# Mutating a minibinder against a phasin domain-containing protein

The target is a phasin domain-containing protein from Nitrobacteraceae.

Target sequence: MAAKRAAETKAAMAVVSFDKQLKHARELVTEGRRLLHAANRNLSVGNVLVRRTHQRLTDTEAYFRRTRPVIRPAGR

Starting binder sequence: MTPAELQRKVRSRRESVRRKLEGHPDSDLVERQFDGLEALVAFYAKFMEEHPDAPSEESKEEFIGLVVSLLDELEDFADRAARS

Modelled complex:
Amino acid sequence: MAAKRAAETKAAMAVVSFDKQLKHARELVTEGRRLLHAANRNLSVGNVLVRRTHQRLTDTEAYFRRTRPVIRPAGR
Amino acid sequence: MTPAELQRKVRSRRESVRRKLEGHPDSDLVERQFDGLEALVAFYAKFMEEHPDAPSEESKEEFIGLVVSLLDELEDFADRAARS
């Protein structure tokens, strides 16, 4: 009697624990997608700015060197 | 897909994306996503070892699908960032 009820309670608690982590997984994916879409949009804006100010390529590299790691454009 | 296979997939994808984003301003954002993914799959591996029959097949497939979908999004982001 007591052992059967304890096993049923343990199984129910395990399911609750998994459901909590499934909820966390959904939240992680939703937030991750949002952040990646925002980051992709920033890349598109940066490309427009480079196109408009081609003569300023050196300033763009100097800016990234001072505030962020150097980002190399395409090409090797 | 076994829990160990999923964990190896996350780790392998993390290394691939890390190489593609070396020096990229969004590398910290991406690393935080992988921290979350690695925590999720570590939980899953331990949980399935202790409670192999507790989650429904549908719940397991949703969990795995969520992890894999974000892995694919992160790889796609890294691929775009690496292109000229």
């Amino acid at each position: 009697m007591a052992a059967k009820r304890a096993a049923e309670t343990k199984a129910a608690m395990a399911v609750v624990s998994f459901d909590k982590q499934l909820k966390h997984a959904r939240e992680l994916v939703t937030e991750g997608r949002r952040l990646l879409h925002a980051a992709n949009r920033n890349l598109s804006v940066g490309n427009v700015l480079v196109r408009r100010t081609h003569q300023r390529l050196t300033d763009t590299e100097a800016y990234f060197r001072r505030t962020r790691p150097v980002i190399r454009p395409a090409g090797r | 897909m076994t829990p160990a296979e999923l964990q190896r997939k996350v780790r392998s994808r993390r290394e691939s994306v890390r190489r593609k984003l070396e020096g990229h301003p969004d590398s910290d954002l991406v690393e935080r996503q992988f921290d979350g993914l690695e925590a999720l799959v570590a939980f899953y591996a331990k949980f399935m070892e202790e409670h192999p029959d507790a989650p429904s097949e549908e719940s397991k497939e949703e969990f795995i699908g969520l992890v894999v979908s974000l892995l694919d999004e992160l790889e796609d982001f890294a691929d775009r960032a690496a292109r000229s």

All structures and binding outcomes here are computed predictions, untested by experiment.

## Asp26Trp/Phe43Tyr/Ala54Leu/Phe77Tyr

In the starting binder, Phe43 (helix 2) meets target Phe18 and Gln21, and Phe77 (helix 3) meets target Leu36, Ala39 and Asn40. Asp26 (helix 2) and loop residue Ala54 only graze the target. Upon mutation, the complex is predicted to form far less readily, so the starting design remains the current lead.

Each larger side chain finds contacts, but the binder shifts and loses others at target Phe18 and Leu28. The added bulk may unseat it.

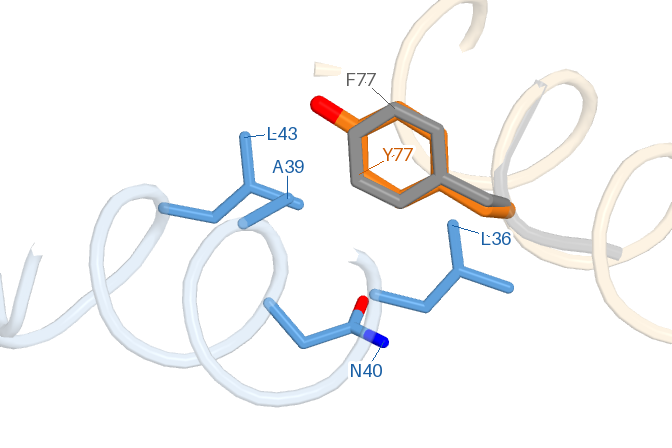
Phe77Tyr, old side chain (gray) overlaid on the new pose (orange), beside target Leu36, Ala39, Asn40 and Leu43 (blue). These views use one predicted model apiece and draw its polar contacts as dashes; the discussion ignores those that don't recur across predictions.

## Asp26Asn/Gln33Ile/Glu73Asp/Leu74His

On binder helix 3, Glu73 forms a salt bridge with target Arg33, and Leu74 touches target Leu36. Binder Asp26 and Gln33 are peripheral. Relative to the current lead, these mutations make the predicted interaction much weaker.

No reliable complex emerges. Polar histidine may be a poor partner for the target's greasy Leu36, though its effect is not isolated.

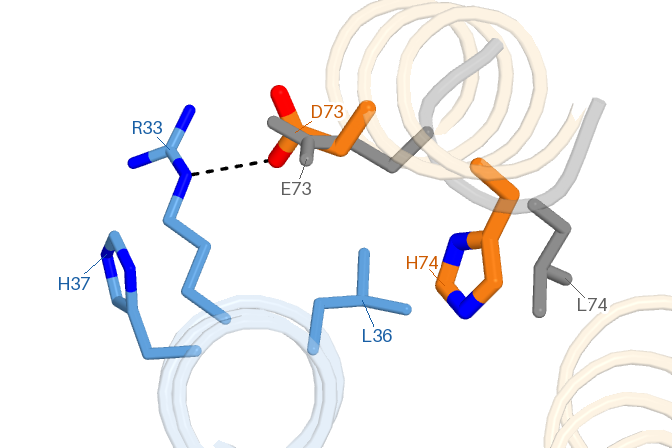
Glu73Asp/Leu74His with target Arg33, Leu36 and His37.

## Pro55Ile/Ser59Lys/Phe63Met

Binder Pro55 (loop), Ser59 and Phe63 (helix 3) surround target Phe18, with Phe63 also reaching target Leu22 and Ala25. Predicted binding improves, and this variant becomes the current lead.

Ile55 and Met63 stay against target Phe18, while Lys59 touches target Leu22 and forms a salt bridge with target Asp19. Both the charge pair and methionine's flexibility could contribute.

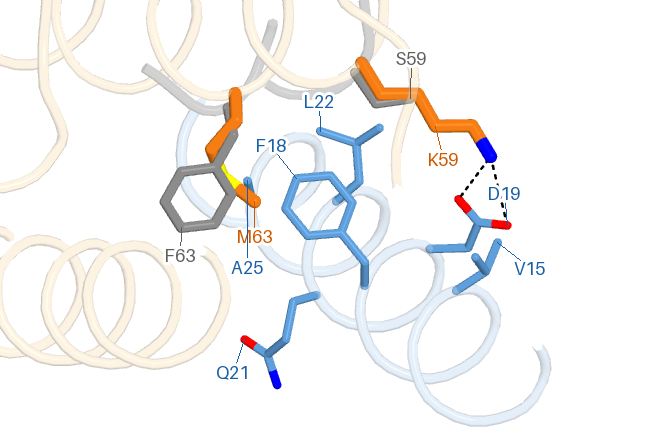
Ser59Lys/Phe63Met with target Phe18, Asp19, Gln21 and Leu22.

## Asp26Met/Phe47Val/Leu66Phe/Ser69Pro

Binder Leu66 lies against target Ala25, Arg26 and Val29, and Ser69 hydrogen-bonds to target Arg33. Phe47 covers target Ala14 and Phe18, while Asp26 skims target Ala39. Once these mutations are made, the modelled interaction is severely undermined.

The binder has no convincing placement. Proline, which cannot donate a backbone hydrogen bond, may distort helix 3, and Phe66 may crowd the interface.

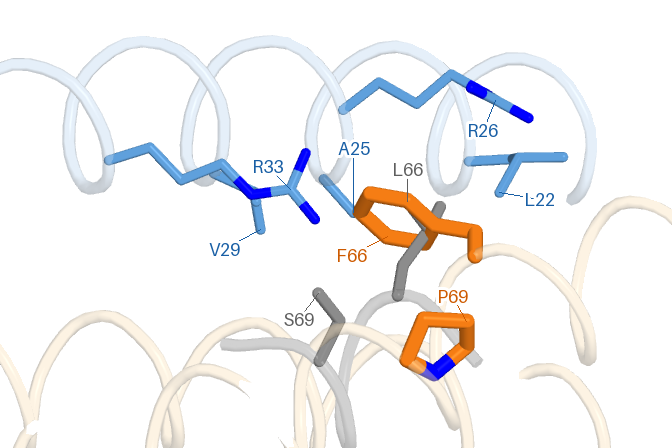
Leu66Phe/Ser69Pro with target Ala25, Arg26, Val29 and Arg33.

## Pro25Arg/Phe47Leu/Ala81Leu

Binder Phe47 (helix 2) touches target Ala14 and Phe18, Ala81 (helix 3) touches target Leu43, and loop residue Pro25 has no lasting partner. Upon mutation, the complex is expected to form far less readily.

Leu47 keeps its partners and Arg25 finds none, but Leu81 loses target Leu43. Position 81 may need a small side chain.

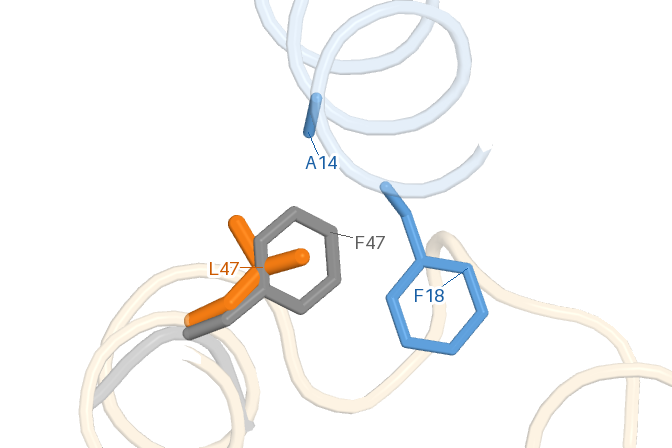
Phe47Leu, overlaid on the new pose, with target Ala14 and Phe18.

## Glu62Gln/Glu73Asp/Phe77Leu

Along binder helix 3, Glu62 and Glu73 pair with target Arg26 and Arg33 respectively, and Phe77 covers target Leu36, Ala39 and Asn40. These mutations make the predicted interaction neither stronger nor weaker, and they are not kept.

Both salt bridges disappear, but Gln62 hydrogen-bonds to target Arg26, Asp73 touches target Leu36, and Leu77 reaches target Leu35. The replacement contacts may compensate.

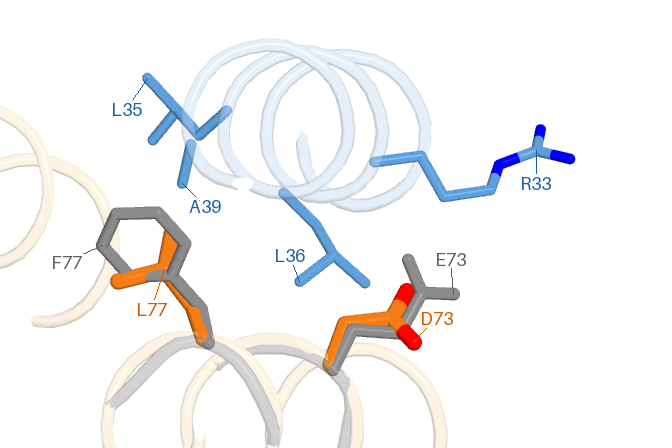
Glu73Asp/Phe77Leu, overlaid on the new pose, with target Arg33, Leu35, Leu36 and Ala39.

## Leu29Met

Binder Leu29, on helix 2, rests against target Leu35. With this single mutation, predicted binding improves, and Met29 joins the current lead.

Methionine spans target Leu35 and Leu36, and binder Gln33 settles against target Gly32. A longer, unbranched side chain probably follows this hydrophobic patch more closely.

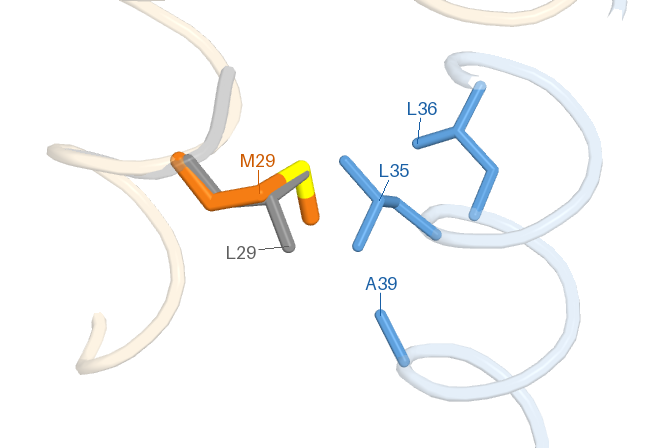
Leu29Met with target Leu35, Leu36 and Ala39.

## Met29Lys/Ile55Ser/Leu70Phe/Ser84Met

Binder Met29 covers target Leu35 and Leu36, Ile55 meets target Phe18, and Leu70 meets target Val29 and Gly32. Terminal Ser84 makes only glancing contact. Once these mutations are made, the predicted interaction is undermined.

Phe70 gains target Leu36 as Lys29 loses it, and Met84 takes over target Leu43 from Ala81. Polar Lys29 and Ser55 still face hydrophobic partners, which probably suit them poorly.

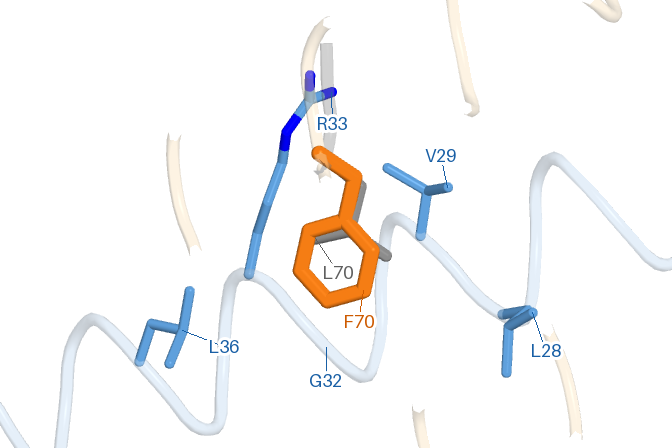
Leu70Phe with target Val29, Gly32 and Leu36.

## Gln33Gly/Phe43Tyr/Lys59Glu/Ala81Leu

Binder Gln33 touches target Gly32, Phe43 meets target Phe18 and Gln21, Lys59 pairs with target Asp19, and Ala81 touches target Leu43. Upon mutation, the modelled complex forms far less readily.

No dependable arrangement is found. Glu59 plausibly repels target Asp19, and glycine may loosen binder helix 2.

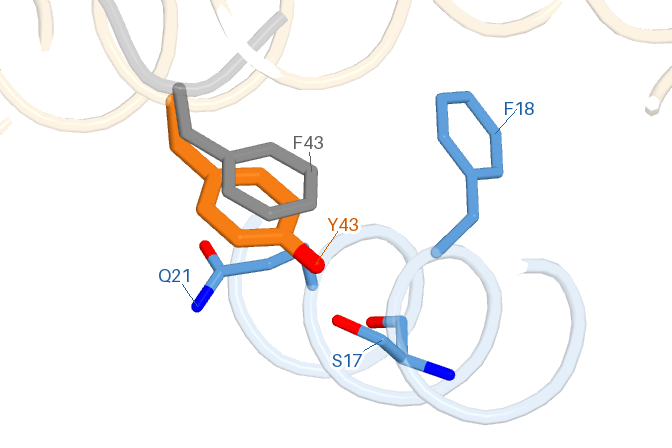
Phe43Tyr, placed on the earlier pose, with target Ser17, Phe18 and Gln21.

## Pro3Ala/Val41Ala/Phe47Thr/Ser69Asp

Binder Phe47 covers target Ala14 and Phe18, and Ser69 hydrogen-bonds to target Arg33. Pro3 (helix 1) and Val41 (helix 2) make no consistent target contact. These mutations make the predicted interaction stronger, and all enter the current lead.

Thr47 keeps target Phe18, while Asp69 only brushes target Arg33. Binder Phe43, His51 and Lys59 gain target Ser17, Lys10 and Phe18 respectively, although Met29 loses target Leu36. A smaller residue 47 may let its neighbours approach, but no single mutation can be credited.

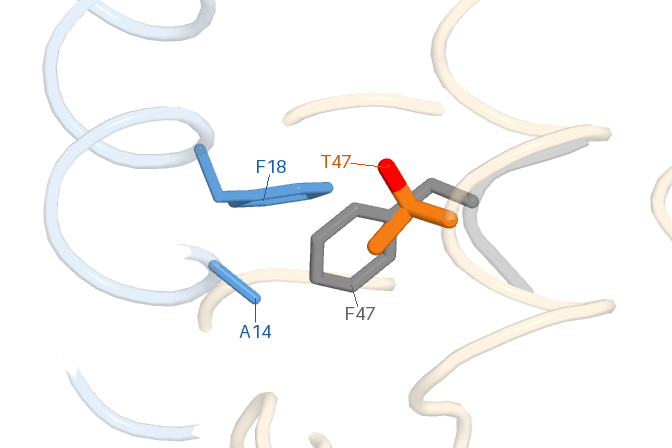
Phe47Thr with target Ala14 and Phe18.

## Ile55Val/Lys59Glu/Glu73Lys

Binder Ile55 touches target Val15 and Phe18, while Lys59 and Glu73 form salt bridges with target Asp19 and Arg33. Relative to the current lead, predicted binding deteriorates sharply.

The binder's placement becomes uncertain. Both charge reversals would put like charges together, making repulsion the likely cause.

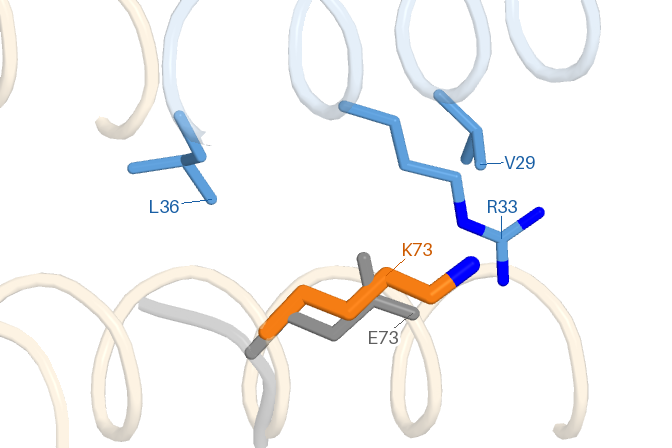
Glu73Lys, placed on the earlier pose, with target Val29, Arg33 and Leu36.

## Gln33Tyr

Binder Gln33, on helix 2, sits against target Gly32. Once tyrosine replaces it, the computed interaction is undermined.

The ring additionally reaches target Leu28, Leu35 and Leu57, but binder Leu70, Phe77 and Arg80 lose target Gly32, Leu43 and Asn40 respectively. Bulk here seems to pry helix 3 away, so a local gain can cost contacts elsewhere.

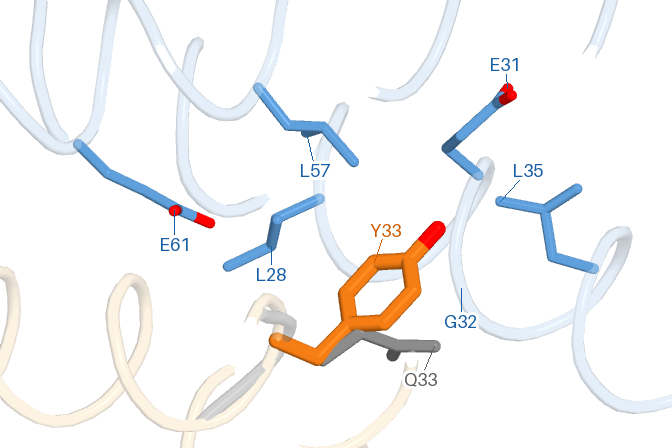
Gln33Tyr, overlaid on the new pose, with target Leu28, Gly32, Leu35 and Leu57.

## Phe43Asn/Ala45Val/Lys60Arg

Binder Phe43 covers target Ser17, Phe18 and Gln21, Lys60 grazes target Phe18, and Ala45 has no regular partner. Upon mutation, the complex is predicted to form as readily as before, and the current lead stands.

Asn43 retains only target Gln21, while Val45 and Arg60 add nothing. Binder Met63 gains target Ala25 and Asp69 pairs with target Arg33, perhaps offsetting the lost ring.

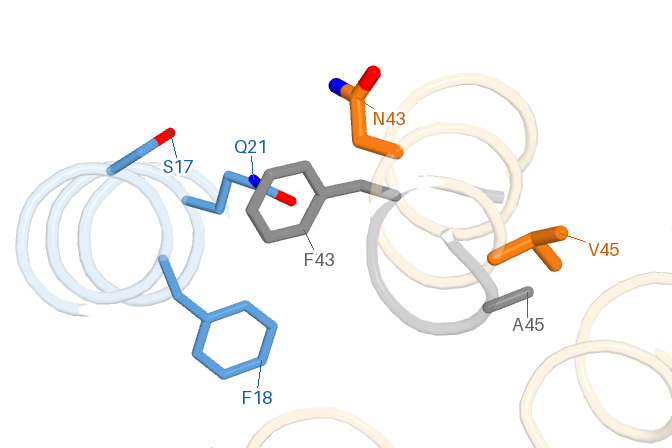
Phe43Asn/Ala45Val with target Ser17, Phe18 and Gln21.

## Thr47Val

Binder Thr47 leans on target Phe18. Valine makes the predicted interaction neither stronger nor weaker, so threonine stays.

The similarly shaped Val47 keeps that contact, suggesting that the hydroxyl group matters little.

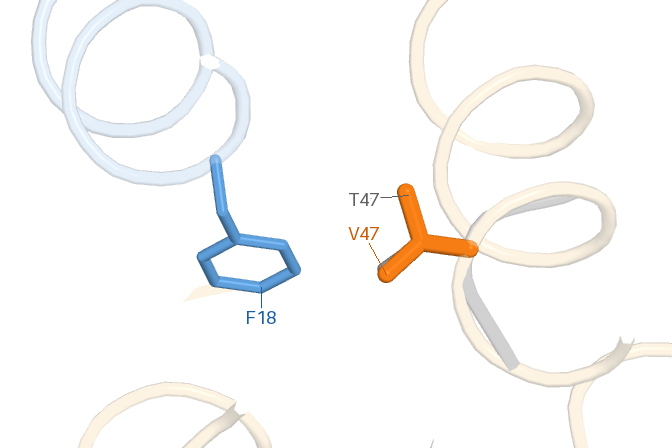
Thr47Val with target Phe18.

## Asp26Ser/Met29Leu/Gln33Ile/Glu73Asp

Binder Asp26 skims target Ala39, Met29 touches target Leu35, Gln33 meets target Gly32, and Glu73 pairs with target Arg33. For this variant, predicted binding deteriorates.

Asp73 keeps the salt bridge, but Ile33 hardly reaches the target, and helix 3 loses contacts with target Gly32, Asn40 and Leu43. Reversing the favorable Leu29Met may contribute, although Leu29 still touches target Leu35.

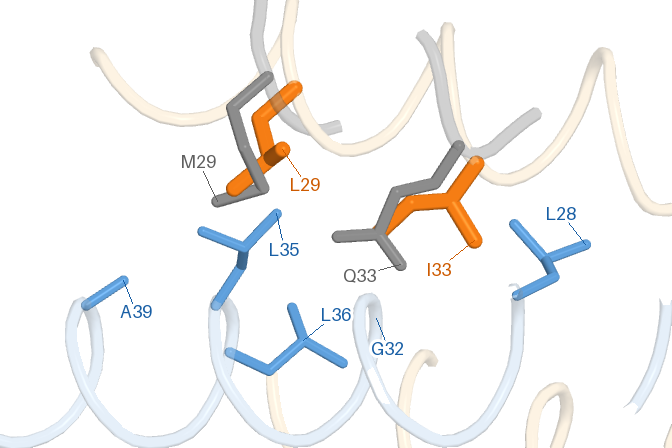
Met29Leu/Gln33Ile with target Leu28, Gly32, Leu35 and Leu36.

## Ala54Val

Binder loop residue Ala54 touches target Ala11. Once valine is introduced, the modelled interaction is preserved, and the current lead is unchanged.

Val54 finds no further partner, so its extra carbons probably add little at this edge of the interface.

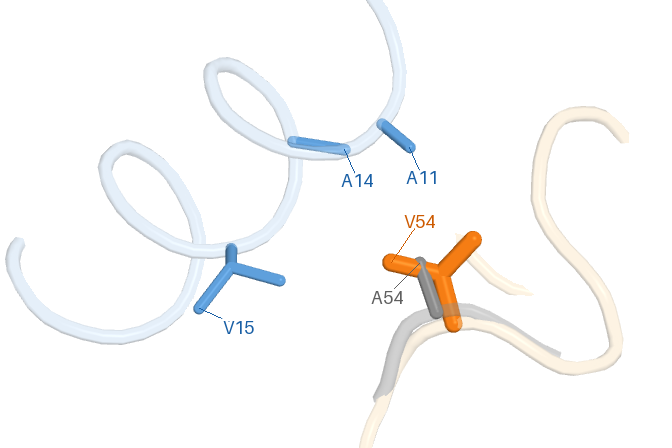
Ala54Val with target Ala11, Ala14 and Val15.

## Phe43Tyr/Ala54Pro/Phe77Leu

Binder Phe43 meets target Ser17, Phe18 and Gln21, Ala54 touches target Ala11, and Phe77 spans target Leu36, Ala39, Asn40 and Leu43. Upon mutation, the complex is expected to form less readily.

Tyr43 hydrogen-bonds to target Ser17 and the Phe18 backbone, and Pro54 keeps its partner. However, Leu77 loses target Asn40 and Leu43, and Ala81 also loses the latter. That thinner packing may matter, but Phe77Leu was tolerated in an earlier combination, so the cause is uncertain.

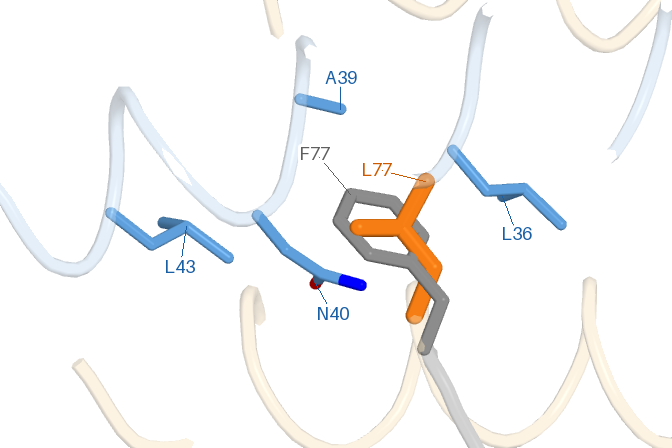
Phe77Leu with target Leu36, Ala39, Asn40 and Leu43.

## Met63Leu

Binder Met63 nestles among target Phe18, Gln21 and Leu22. Leucine leaves the predicted interaction about as strong and is not adopted.

Leu63 gives up target Gln21 but keeps the hydrophobic partners, which presumably matter more.

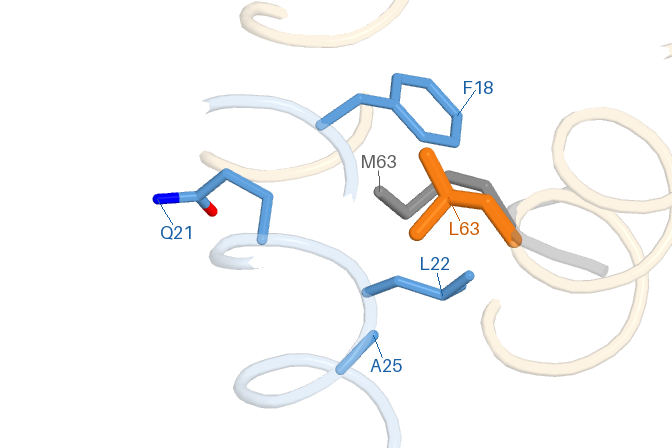
Met63Leu with target Phe18, Gln21, Leu22 and Ala25.

## Ile55Ser/Lys59Arg/Leu66Ala/Phe77Val

Binder Ile55, Leu66 and Phe77 contact the target helix around its Phe18, Val29 and Leu36 respectively, while Lys59 pairs with target Asp19. Relative to the current lead, predicted binding deteriorates greatly.

No trustworthy complex results. Arginine preserves the positive charge, so the loss of hydrophobic bulk along the interface is the likelier explanation.

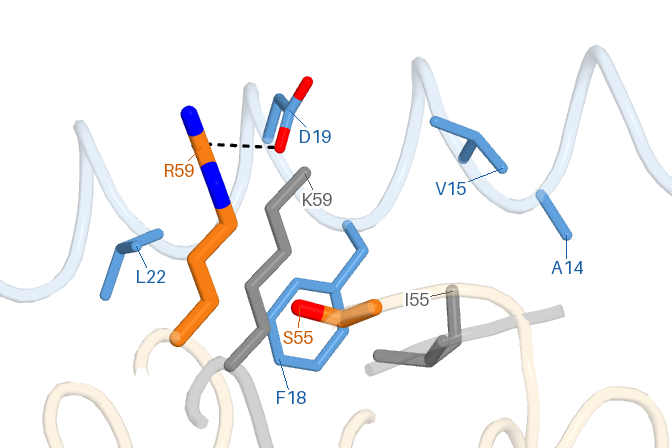
Ile55Ser/Lys59Arg with target Val15, Phe18, Asp19 and Leu22.

## What this target wants from a binder

The best design carries Pro3Ala/Leu29Met/Val41Ala/Phe47Thr/Pro55Ile/Ser59Lys/Phe63Met/Ser69Asp. Its interface is modelled with confidence, and its predicted binding is far better than the starting design's.

Final binder sequence: MTAAELQRKVRSRRESVRRKLEGHPDSDMVERQFDGLEALAAFYAKTMEEHPDAISEEKKEEMIGLVVDLLDELEDFADRAARS

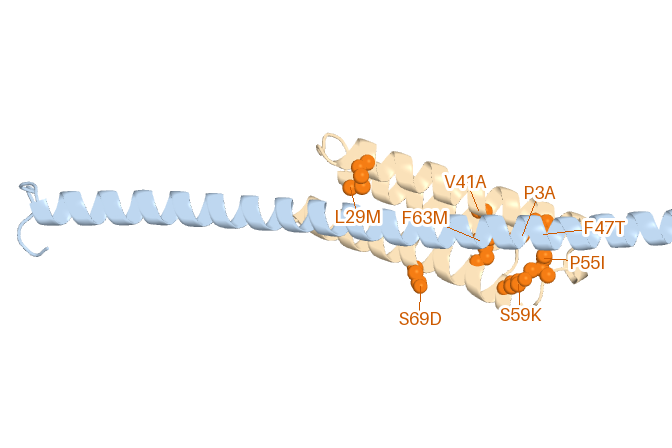
The final complex, with the target pale blue, the binder pale orange and mutated side chains as orange spheres.

The predictions favor a long hydrophobic face on binder helices 2 and 3. Around target Phe18, they favor isoleucine at binder position 55, methionine or leucine at 63, and compact threonine or valine at 47. Further along, binder Leu66, Leu70, Leu74 and Phe77 follow the target helix from Ala25 to Leu43, ending beside the binder's small Ala81. Methionine at 29, facing target Leu35, is the only gain traced to a single mutation.

Complementary charges border this face: binder Lys59 opposite target Asp19, and the more replaceable Glu62 and Glu73 opposite target Arg26 and Arg33.

The predictions disfavor tyrosine at binder position 33. With less certainty, because these mutations came in combinations, they also argue against charge reversal at 59 or 73, proline within helix 3, tyrosine at 43, leucine at 81, and making several hydrophobic contact residues smaller or polar at once.